User: What chemical problem does a binder face on PrtN, the pyocin activator protein from Acinetobacter?

Expert: The site mixes positively charged lysines and polar groups with a nonpolar patch of alanine, cysteine and methionine. A binder must cover that patch while accommodating the charges around it. All structures and binding changes here are computed predictions, unconfirmed by measurement.

User: The target sequence is: MRNTSDIQLMLLEKYKHSPVILLETVLKDFFPHLNLSSAKKKAACQMLPFPVFKAEKSQKSPYLVNIFDLAKYLAKQSNLGTKDWENMNR

The starting minibinder, our current lead, is: SRLVSAREADRTRREIRRAVRRAGGGASINDLAIAILKILVAYGLDDFDDLPFDLDDDEPEDPEAWRRAASRRRRAASAFVRRHIRQ

Computed backbone of the complex, before any changes:
């Protein structure tokens, strides 16, 4: 079952129970093809497909991702993929 | 990123020039860069792989250096807009 809660628990285990992770880490693990410089520009405009934030208002502060927000996005993409697979394999 | 009409490109480039004038050395160069990105997004221009400025550059120390840094960003963004005009 691919709901947000199940994915969130798996992500918490993967990231040693840290509920917030670096955007760079998310990109390395789930979006290895994306250009980091471009992703940071999108982060500044909230144009990534999940919310990002900074711990403080500093240009040098890294972007962070709440694990629940990442889990919500991954669940959405997984469900769309399942729907597409079912449509093709009826 | 989508393609834009020549009219949309002209409006985008005018807004970028206006953002530089409004900042006028009173804003950080990185805040100007973010303002330019938001203008591009408003016109649907969000494929930033080709945009050659960063958001964490050192701040210029004097007004002339600021104007040069701002002009470089304006020109880069303008060129980016021109590459996205519908043929």
């Amino acid at each position: 079952m691919r709901n947000t809660s199940d994915i969130q628990l798996m992500l918490l285990e993967k990231y040693k129970h840290s509920p917030v992770i670096l955007l760079e880490t998310v990109l390395k693990d789930f979006f290895p093809h994306l250009n980091l410089s471009s992703a940071k520009k999108k982060a500044a405009c909230q144009m990534l497909p999940f919310p990002v934030f900074k711990a403080e208002k500093s240009q040098k502060s890294p972007y962070l991702v709440n694990i629940f927000d990442l889990a919500k996005y991954l669940a959405k993409q997984s469900n769309l993929g399942t729907k597409d697979w079912e449509n093709m394999n009826r | 990123s989508r393609l834009v009409s020549a009219r949309e490109a002209d409006r985008t480039r005018r807004e970028i020039r206006r953002a530089v004038r409004r900042a006028g050395g009173g804003a950080s160069i990185n805040d100007l860069a973010i303002a330019i990105l938001k203008i591009l997004v408003a016109y649907g221009l969000d494929d930033f792989d080709d945009l050659p400025f960063d958001l964490d550059d050192d701040e210029p120390e004097d007004p002339e250096a600021w104007r040069r840094a701002a002009s470089r960003r304006r020109r880069a963004a303008s060129a980016f807009v021109r590459r996205h005009i519908r043929q």

Rank a candidate with tryptophan in place of the binder's Phe48 and arginine in place of Leu55 against it.

Expert: The lead is predicted to bind far more strongly, and the candidate has no reliable pose. Both original loop residues rest against target Lys41, with Phe48 also meeting target Ser38 and Lys42. Extra bulk or charge repulsion could be responsible.

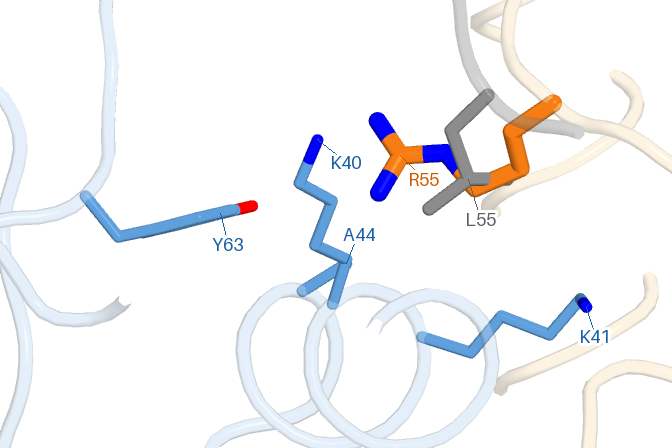
Arginine in place of Leu55, overlaid on the lead's pose near target Lys40, Lys41 and Ala44, with the old side chain gray, the new orange and the target's residues blue. In every panel, a dashed line is a polar contact in that particular model; some don't hold up in repeat predictions, and the text doesn't count them.

User: How does it bind with threonine in place of Asp49 and glutamine in place of Leu55?

Expert: About as well, in the prediction, so the lead stays. Threonine loses the hydrogen bond to target Ser38, but glutamine still lies against target Lys41, which gains a possibly compensating salt bridge from binder Asp54.

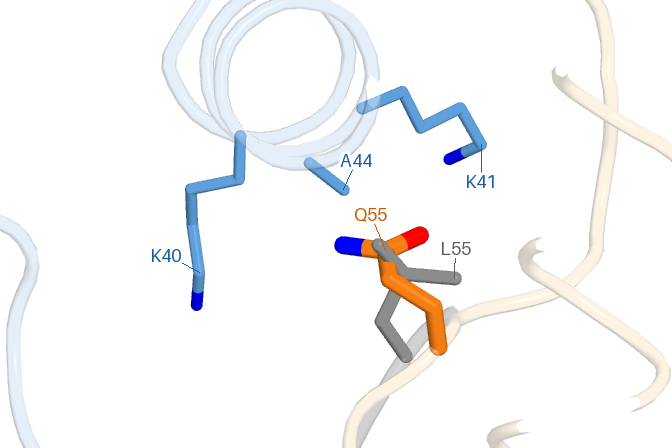
Glutamine in place of Leu55, near target Lys40, Lys41 and Ala44.

User: Do glutamate in place of Asp46 and proline in place of Leu51 reduce affinity?

Expert: Yes, predicted affinity falls. Glutamate largely loses contact with target Met47. Proline touches target Lys41, but the backbone hydrogen bonds to that lysine from binder positions 51 and 53 disappear, perhaps because its ring reshapes the loop.

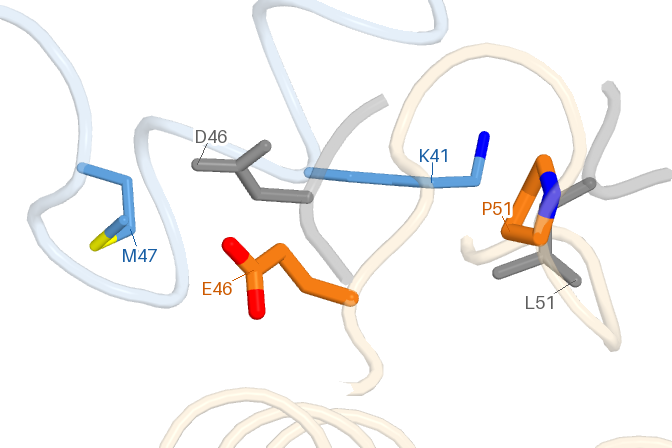
Glutamate in place of Asp46 and proline in place of Leu51, with target Lys41 and Met47.

User: Which binds more strongly, the lead or a candidate with tryptophan in place of both Ile34 and Phe48?

Expert: The lead, by a wide predicted margin, with no credible placement for the candidate. Ile34, on the binder's second helix, sits against target Ala44, and either large indole ring might overcrowd the interface.

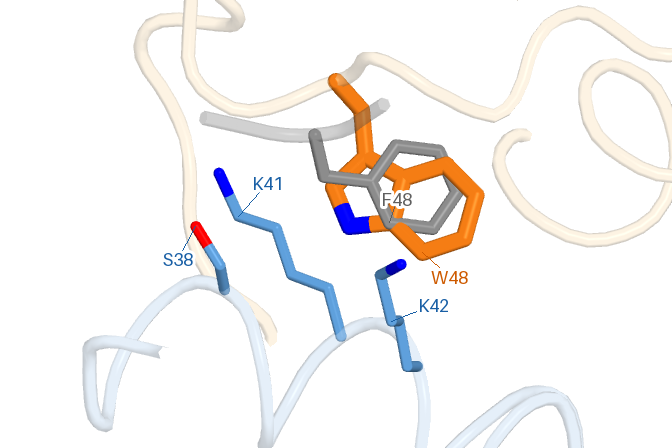
Tryptophan in place of Phe48, with target Ser38, Lys41 and Lys42.

User: Describe binding with lysine in place of Leu55 and histidine in place of Glu59.

Expert: It is predicted to be far weaker, with the pose uncertain. Binder Glu59 only grazes target Gln59, while Leu55 contacts target Lys41. Since neutral glutamine is tolerated at 55, positive charge there is a plausible culprit.

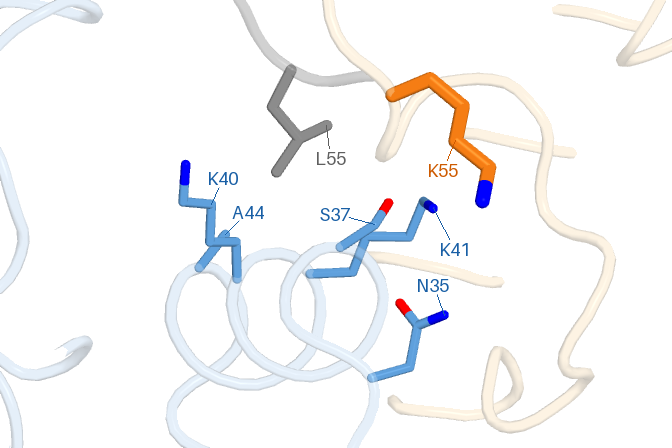
Lysine in place of Leu55, overlaid on the lead's pose near target Lys40, Lys41 and Ala44.

User: Does affinity drop with glutamate in place of Leu37 and tyrosine in place of Asp56?

Expert: Yes, sharply, according to the prediction, and no dependable pose emerges. Leu37, on the second helix, covers target Lys41 and Cys45, where burying a carboxylate could be costly. Loop residue Asp56 merely brushes target Gln59.

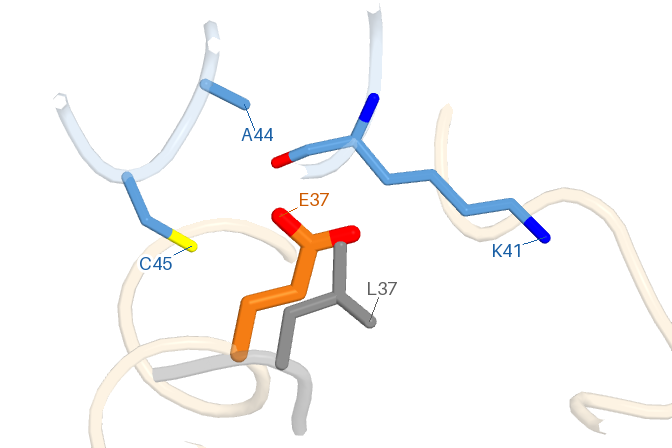
Glutamate in place of Leu37, with target Lys41, Ala44 and Cys45.

User: Rank methionine in place of Phe48 and glutamine in place of Leu51 against the lead.

Expert: The lead appears far stronger in the model, which cannot place the candidate with confidence. Leu51 bonds to target Lys41 through its backbone, which glutamine could also do. Flexible methionine may be a poor substitute for a flat ring.

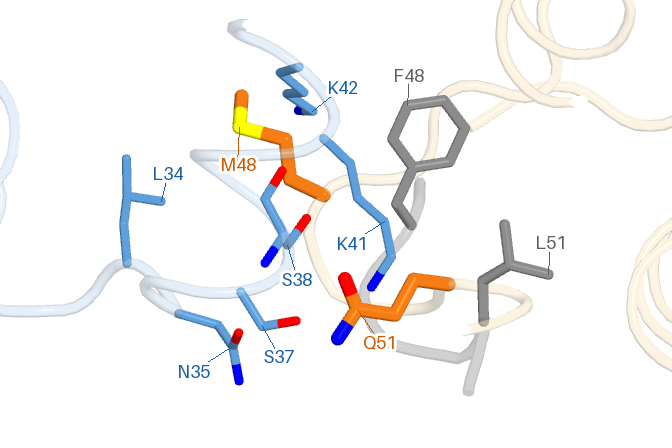
Methionine in place of Phe48 and glutamine in place of Leu51, overlaid on the lead's pose near target Ser38, Lys41 and Lys42.

User: How does a candidate bind with isoleucine in place of Phe48 and leucine in place of Asp57?

Expert: More weakly, the prediction says. Isoleucine keeps the ring's partners and adds target Met47, while Leu57 gains a backbone hydrogen bond to target Gln59. However, binder Leu51 loses its bond to target Lys41 and binder Asp46 leaves Met47, which may outweigh the gains.

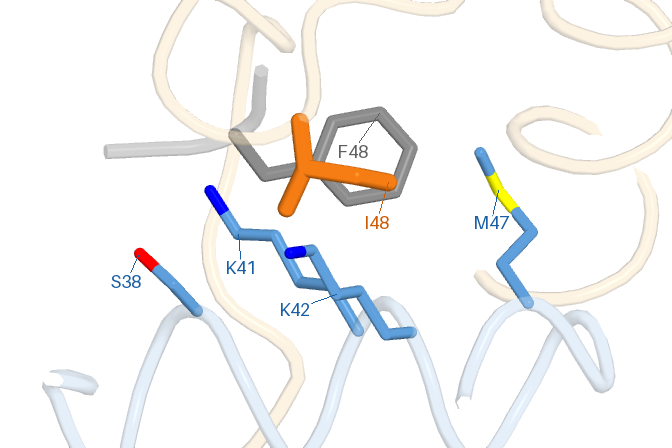
Isoleucine in place of Phe48, with target Ser38, Lys41, Lys42 and Met47.

User: Do tyrosine in place of Leu37 and methionine in place of Asp46 lower affinity?

Expert: Yes, predicted affinity falls steeply, and the pose is unresolved. Methionine might seem suited to target Met47, which Asp46 touches, but tyrosine may fit poorly into leucine's space beside target Lys41 and Cys45.

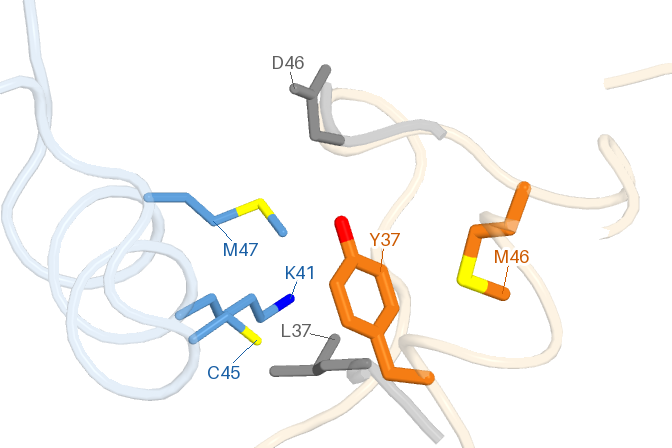
Tyrosine in place of Leu37 and methionine in place of Asp46, with target Lys41, Cys45 and Met47.

User: Which is stronger, the lead or a candidate with glutamate in place of Leu51 and leucine in place of Asp56?

Expert: The lead is predicted to be much stronger, and the candidate finds no convincing pose. The original contacts, a backbone bond to target Lys41 and a glancing touch on target Gln59, do not explain this. Leu51 may help shape the loop.

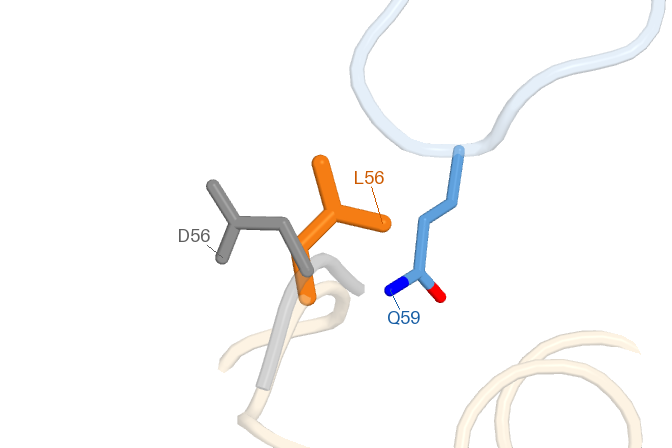
Leucine in place of Asp56, overlaid on the lead's pose near target Gln59.

User: Describe binding with serine in place of Leu37 and asparagine in place of Asp54.

Expert: Computed binding is far weaker, without a trustworthy pose. Serine offers little nonpolar surface to target Lys41 and Cys45. Asp54 scarcely reaches target Ser37, though its charge could matter near the lysines.

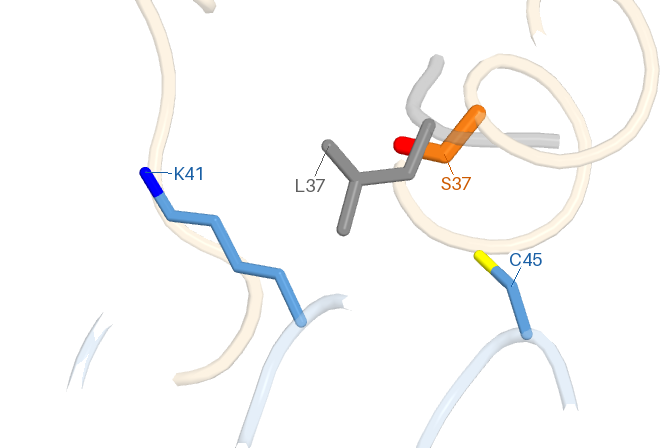
Serine in place of Leu37, with target Lys41 and Cys45.

User: Is affinity reduced by lysine in place of Phe48 and arginine in place of Asp56?

Expert: Yes, greatly, in the prediction, with no settled pose. The ring against target Lys41 and Lys42 is gone, and two positive side chains arrive near a positive surface, so lost packing and repulsion may both contribute.

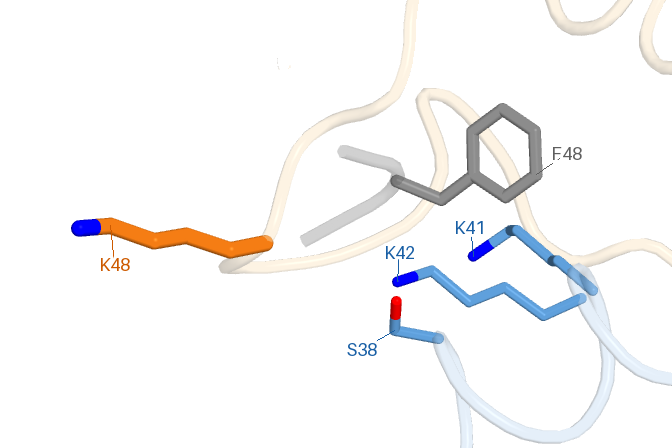
Lysine in place of Phe48, overlaid on the lead's pose near target Ser38, Lys41 and Lys42.

User: Rank leucine in place of Arg13 and tyrosine in place of Asn30 against the lead.

Expert: The candidate is predicted to be far stronger and becomes the current lead, carrying both substitutions forward. On the second helix, Asn30 hydrogen-bonds to target Gln59; the longer tyrosine lies against Gln59 and bonds to target Lys54 instead. Binder Asp49 and Leu55 gain backbone bonds to target Ser38 and Gln59, respectively. Tyrosine is the likelier cause, since position 13, on the first helix, makes no lasting contact, but neither is tested alone.

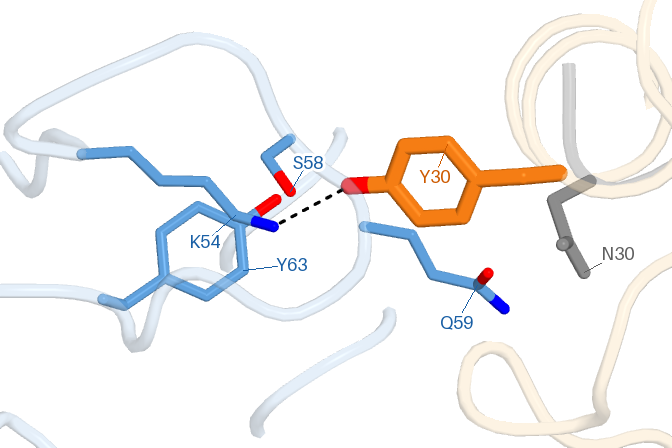
Tyrosine in place of Asn30, with target Lys54, Ser58, Gln59 and Tyr63.

User: How does this lead bind with alanine in place of Leu37 and glutamate in place of Asp49?

Expert: Far more weakly, by prediction, and with no reliable placement. Alanine probably leaves a gap against target Lys41, while the longer glutamate may disturb the side-chain and backbone bonds that Asp49 makes to target Ser38.

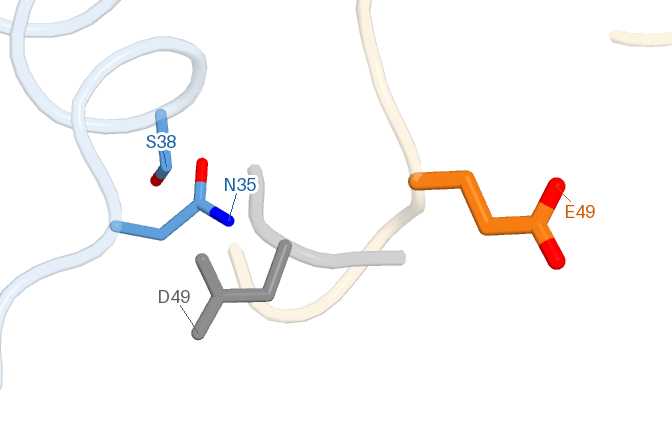
Glutamate in place of Asp49, overlaid on the lead's pose near target Asn35 and Ser38.

User: Does phenylalanine in place of both Asp54 and Asp57 reduce affinity?

Expert: Yes, a large drop is predicted, and the pose is uncertain. Asp54 only skims target Ser37, and Asp57 now bonds to target Gln59 through its backbone. Losing two negative charges may matter more than those contacts suggest.

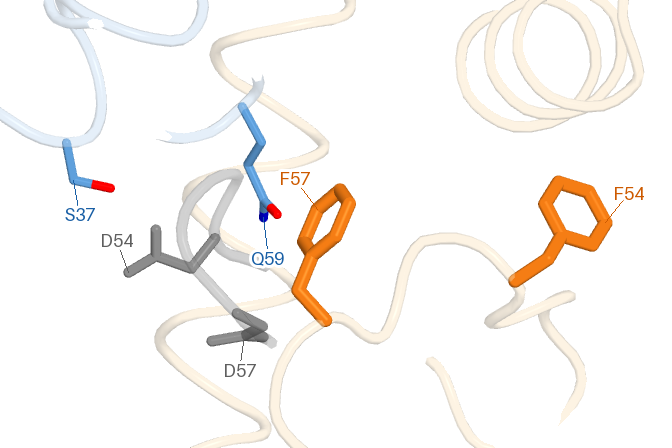
Phenylalanine in place of Asp54 and Asp57, overlaid on the lead's pose near target Ser37 and Gln59.

User: Rank alanine in place of Val41 and serine in place of Ala42 against the lead.

Expert: They look equivalent in the prediction, so the lead stays. On the second helix, alanine keeps valine's contact with target Met47 but loses target Cys45, and position 42 has no consistent partner. Binder Phe48 trades target Ser38 for Met47, perhaps compensating.

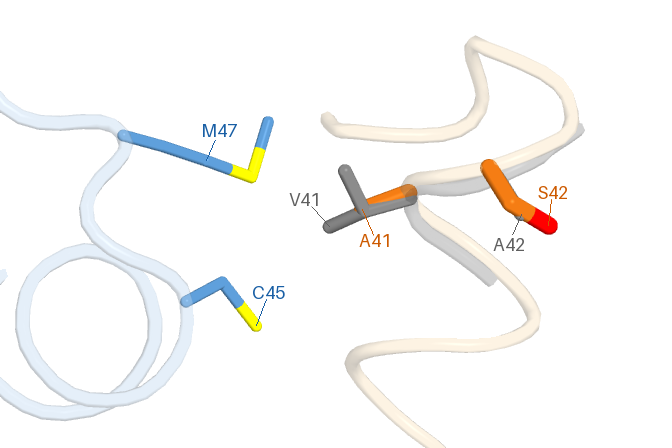
Alanine in place of Val41 and serine in place of Ala42, with target Cys45 and Met47.

User: Describe binding with serine in place of Leu37 and glutamine in place of Asp49.

Expert: It is predicted to be much weaker. Glutamine keeps the backbone bond to target Ser38, while its side chain switches to the backbone of target His33. Serine hardly reaches target Lys41 or Cys45, supporting the inference that leucine's fit matters.

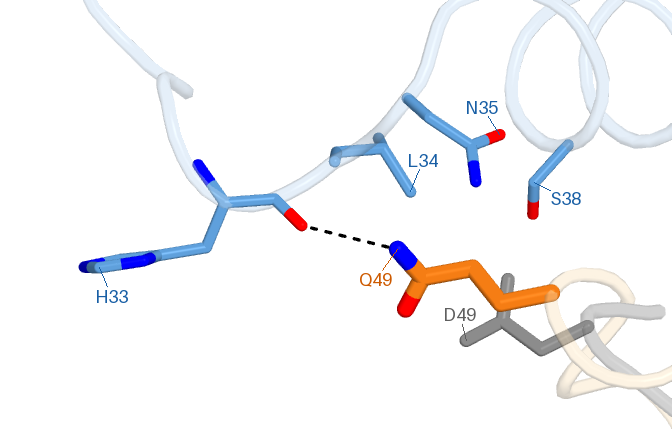
Glutamine in place of Asp49, with target His33, Asn35 and Ser38.

User: Do leucine in place of Val41 and glutamine in place of Asp54 weaken binding?

Expert: Yes, greatly, in the model. Leucine still meets target Cys45 and Met47, and glutamine gains a hydrogen bond to target Ser37. Yet binder Tyr30 loses its bond to target Lys54, and binder Asp49 its backbone bond to target Ser38. Added bulk may shift the helix, or the lost charge may be responsible.

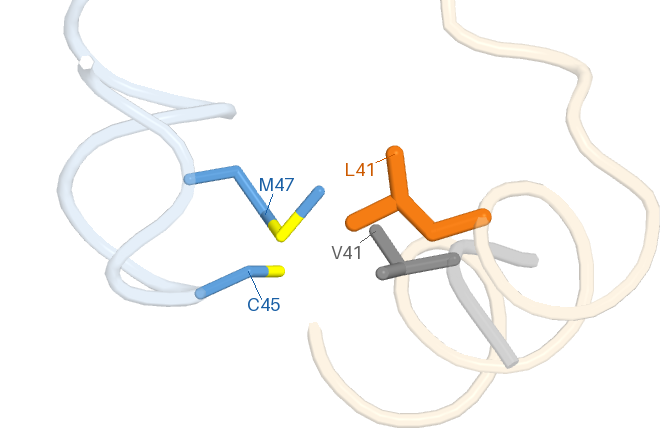
Leucine in place of Val41, with target Cys45 and Met47.

User: Rank serine in place of Asp46 and isoleucine in place of Phe53 against the lead.

Expert: The candidate is predicted to bind more strongly and becomes the current lead. Serine only brushes target Lys42 and Met47, whereas aspartate rests on Met47, and isoleucine preserves the backbone bond to target Lys41. Binder Phe48 and Asp49 each lose a contact with target Ser38, so the contacts do not explain the gain.

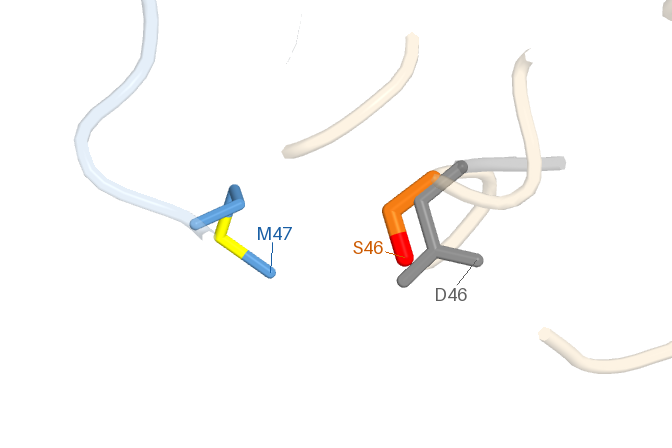
Serine in place of Asp46, with target Met47.

User: Which design is best overall?

Expert: This one, with leucine in place of Arg13, tyrosine in place of Asn30, serine in place of Asp46 and isoleucine in place of Phe53. It is predicted to bind far more strongly than the starting design, with a confidently modelled interface.

Its sequence is: SRLVSAREADRTLREIRRAVRRAGGGASIYDLAIAILKILVAYGLSDFDDLPIDLDDDEPEDPEAWRRAASRRRRAASAFVRRHIRQ

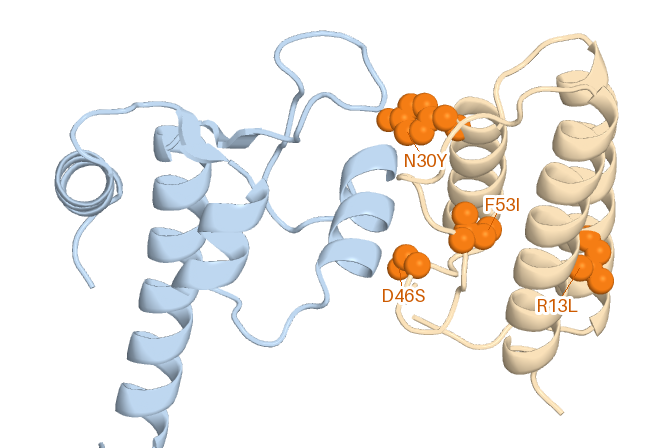
The final complex, with the target pale blue, the binder pale orange and side chains that differ from the start as orange spheres.

User: What does this target want from a binder?

Expert: The predictions favor surrounding target Lys41, with binder Leu37, Phe48 and Leu55 against it and backbone hydrogen bonds from positions 48, 51 and 53. On the binder's second helix, they favor tyrosine at 30 to reach target Lys54 and Gln59, isoleucine at 34 against target Ala44, and valine or alanine at 41 beside target Met47.

They also favor an acidic loop. In the final model, binder Asp56 and Asp58 form salt bridges with target Lys40 and Lys60, respectively, and binder Asp49 hydrogen-bonds to target Ser38.

The predictions disfavor replacing binder Leu37, Phe48 or Leu51, removing the aspartates at 54, 56 and 57, adding bulk at 34 or 41, and placing positive charge at 55. Because every substitution comes paired with another, these preferences remain inferences.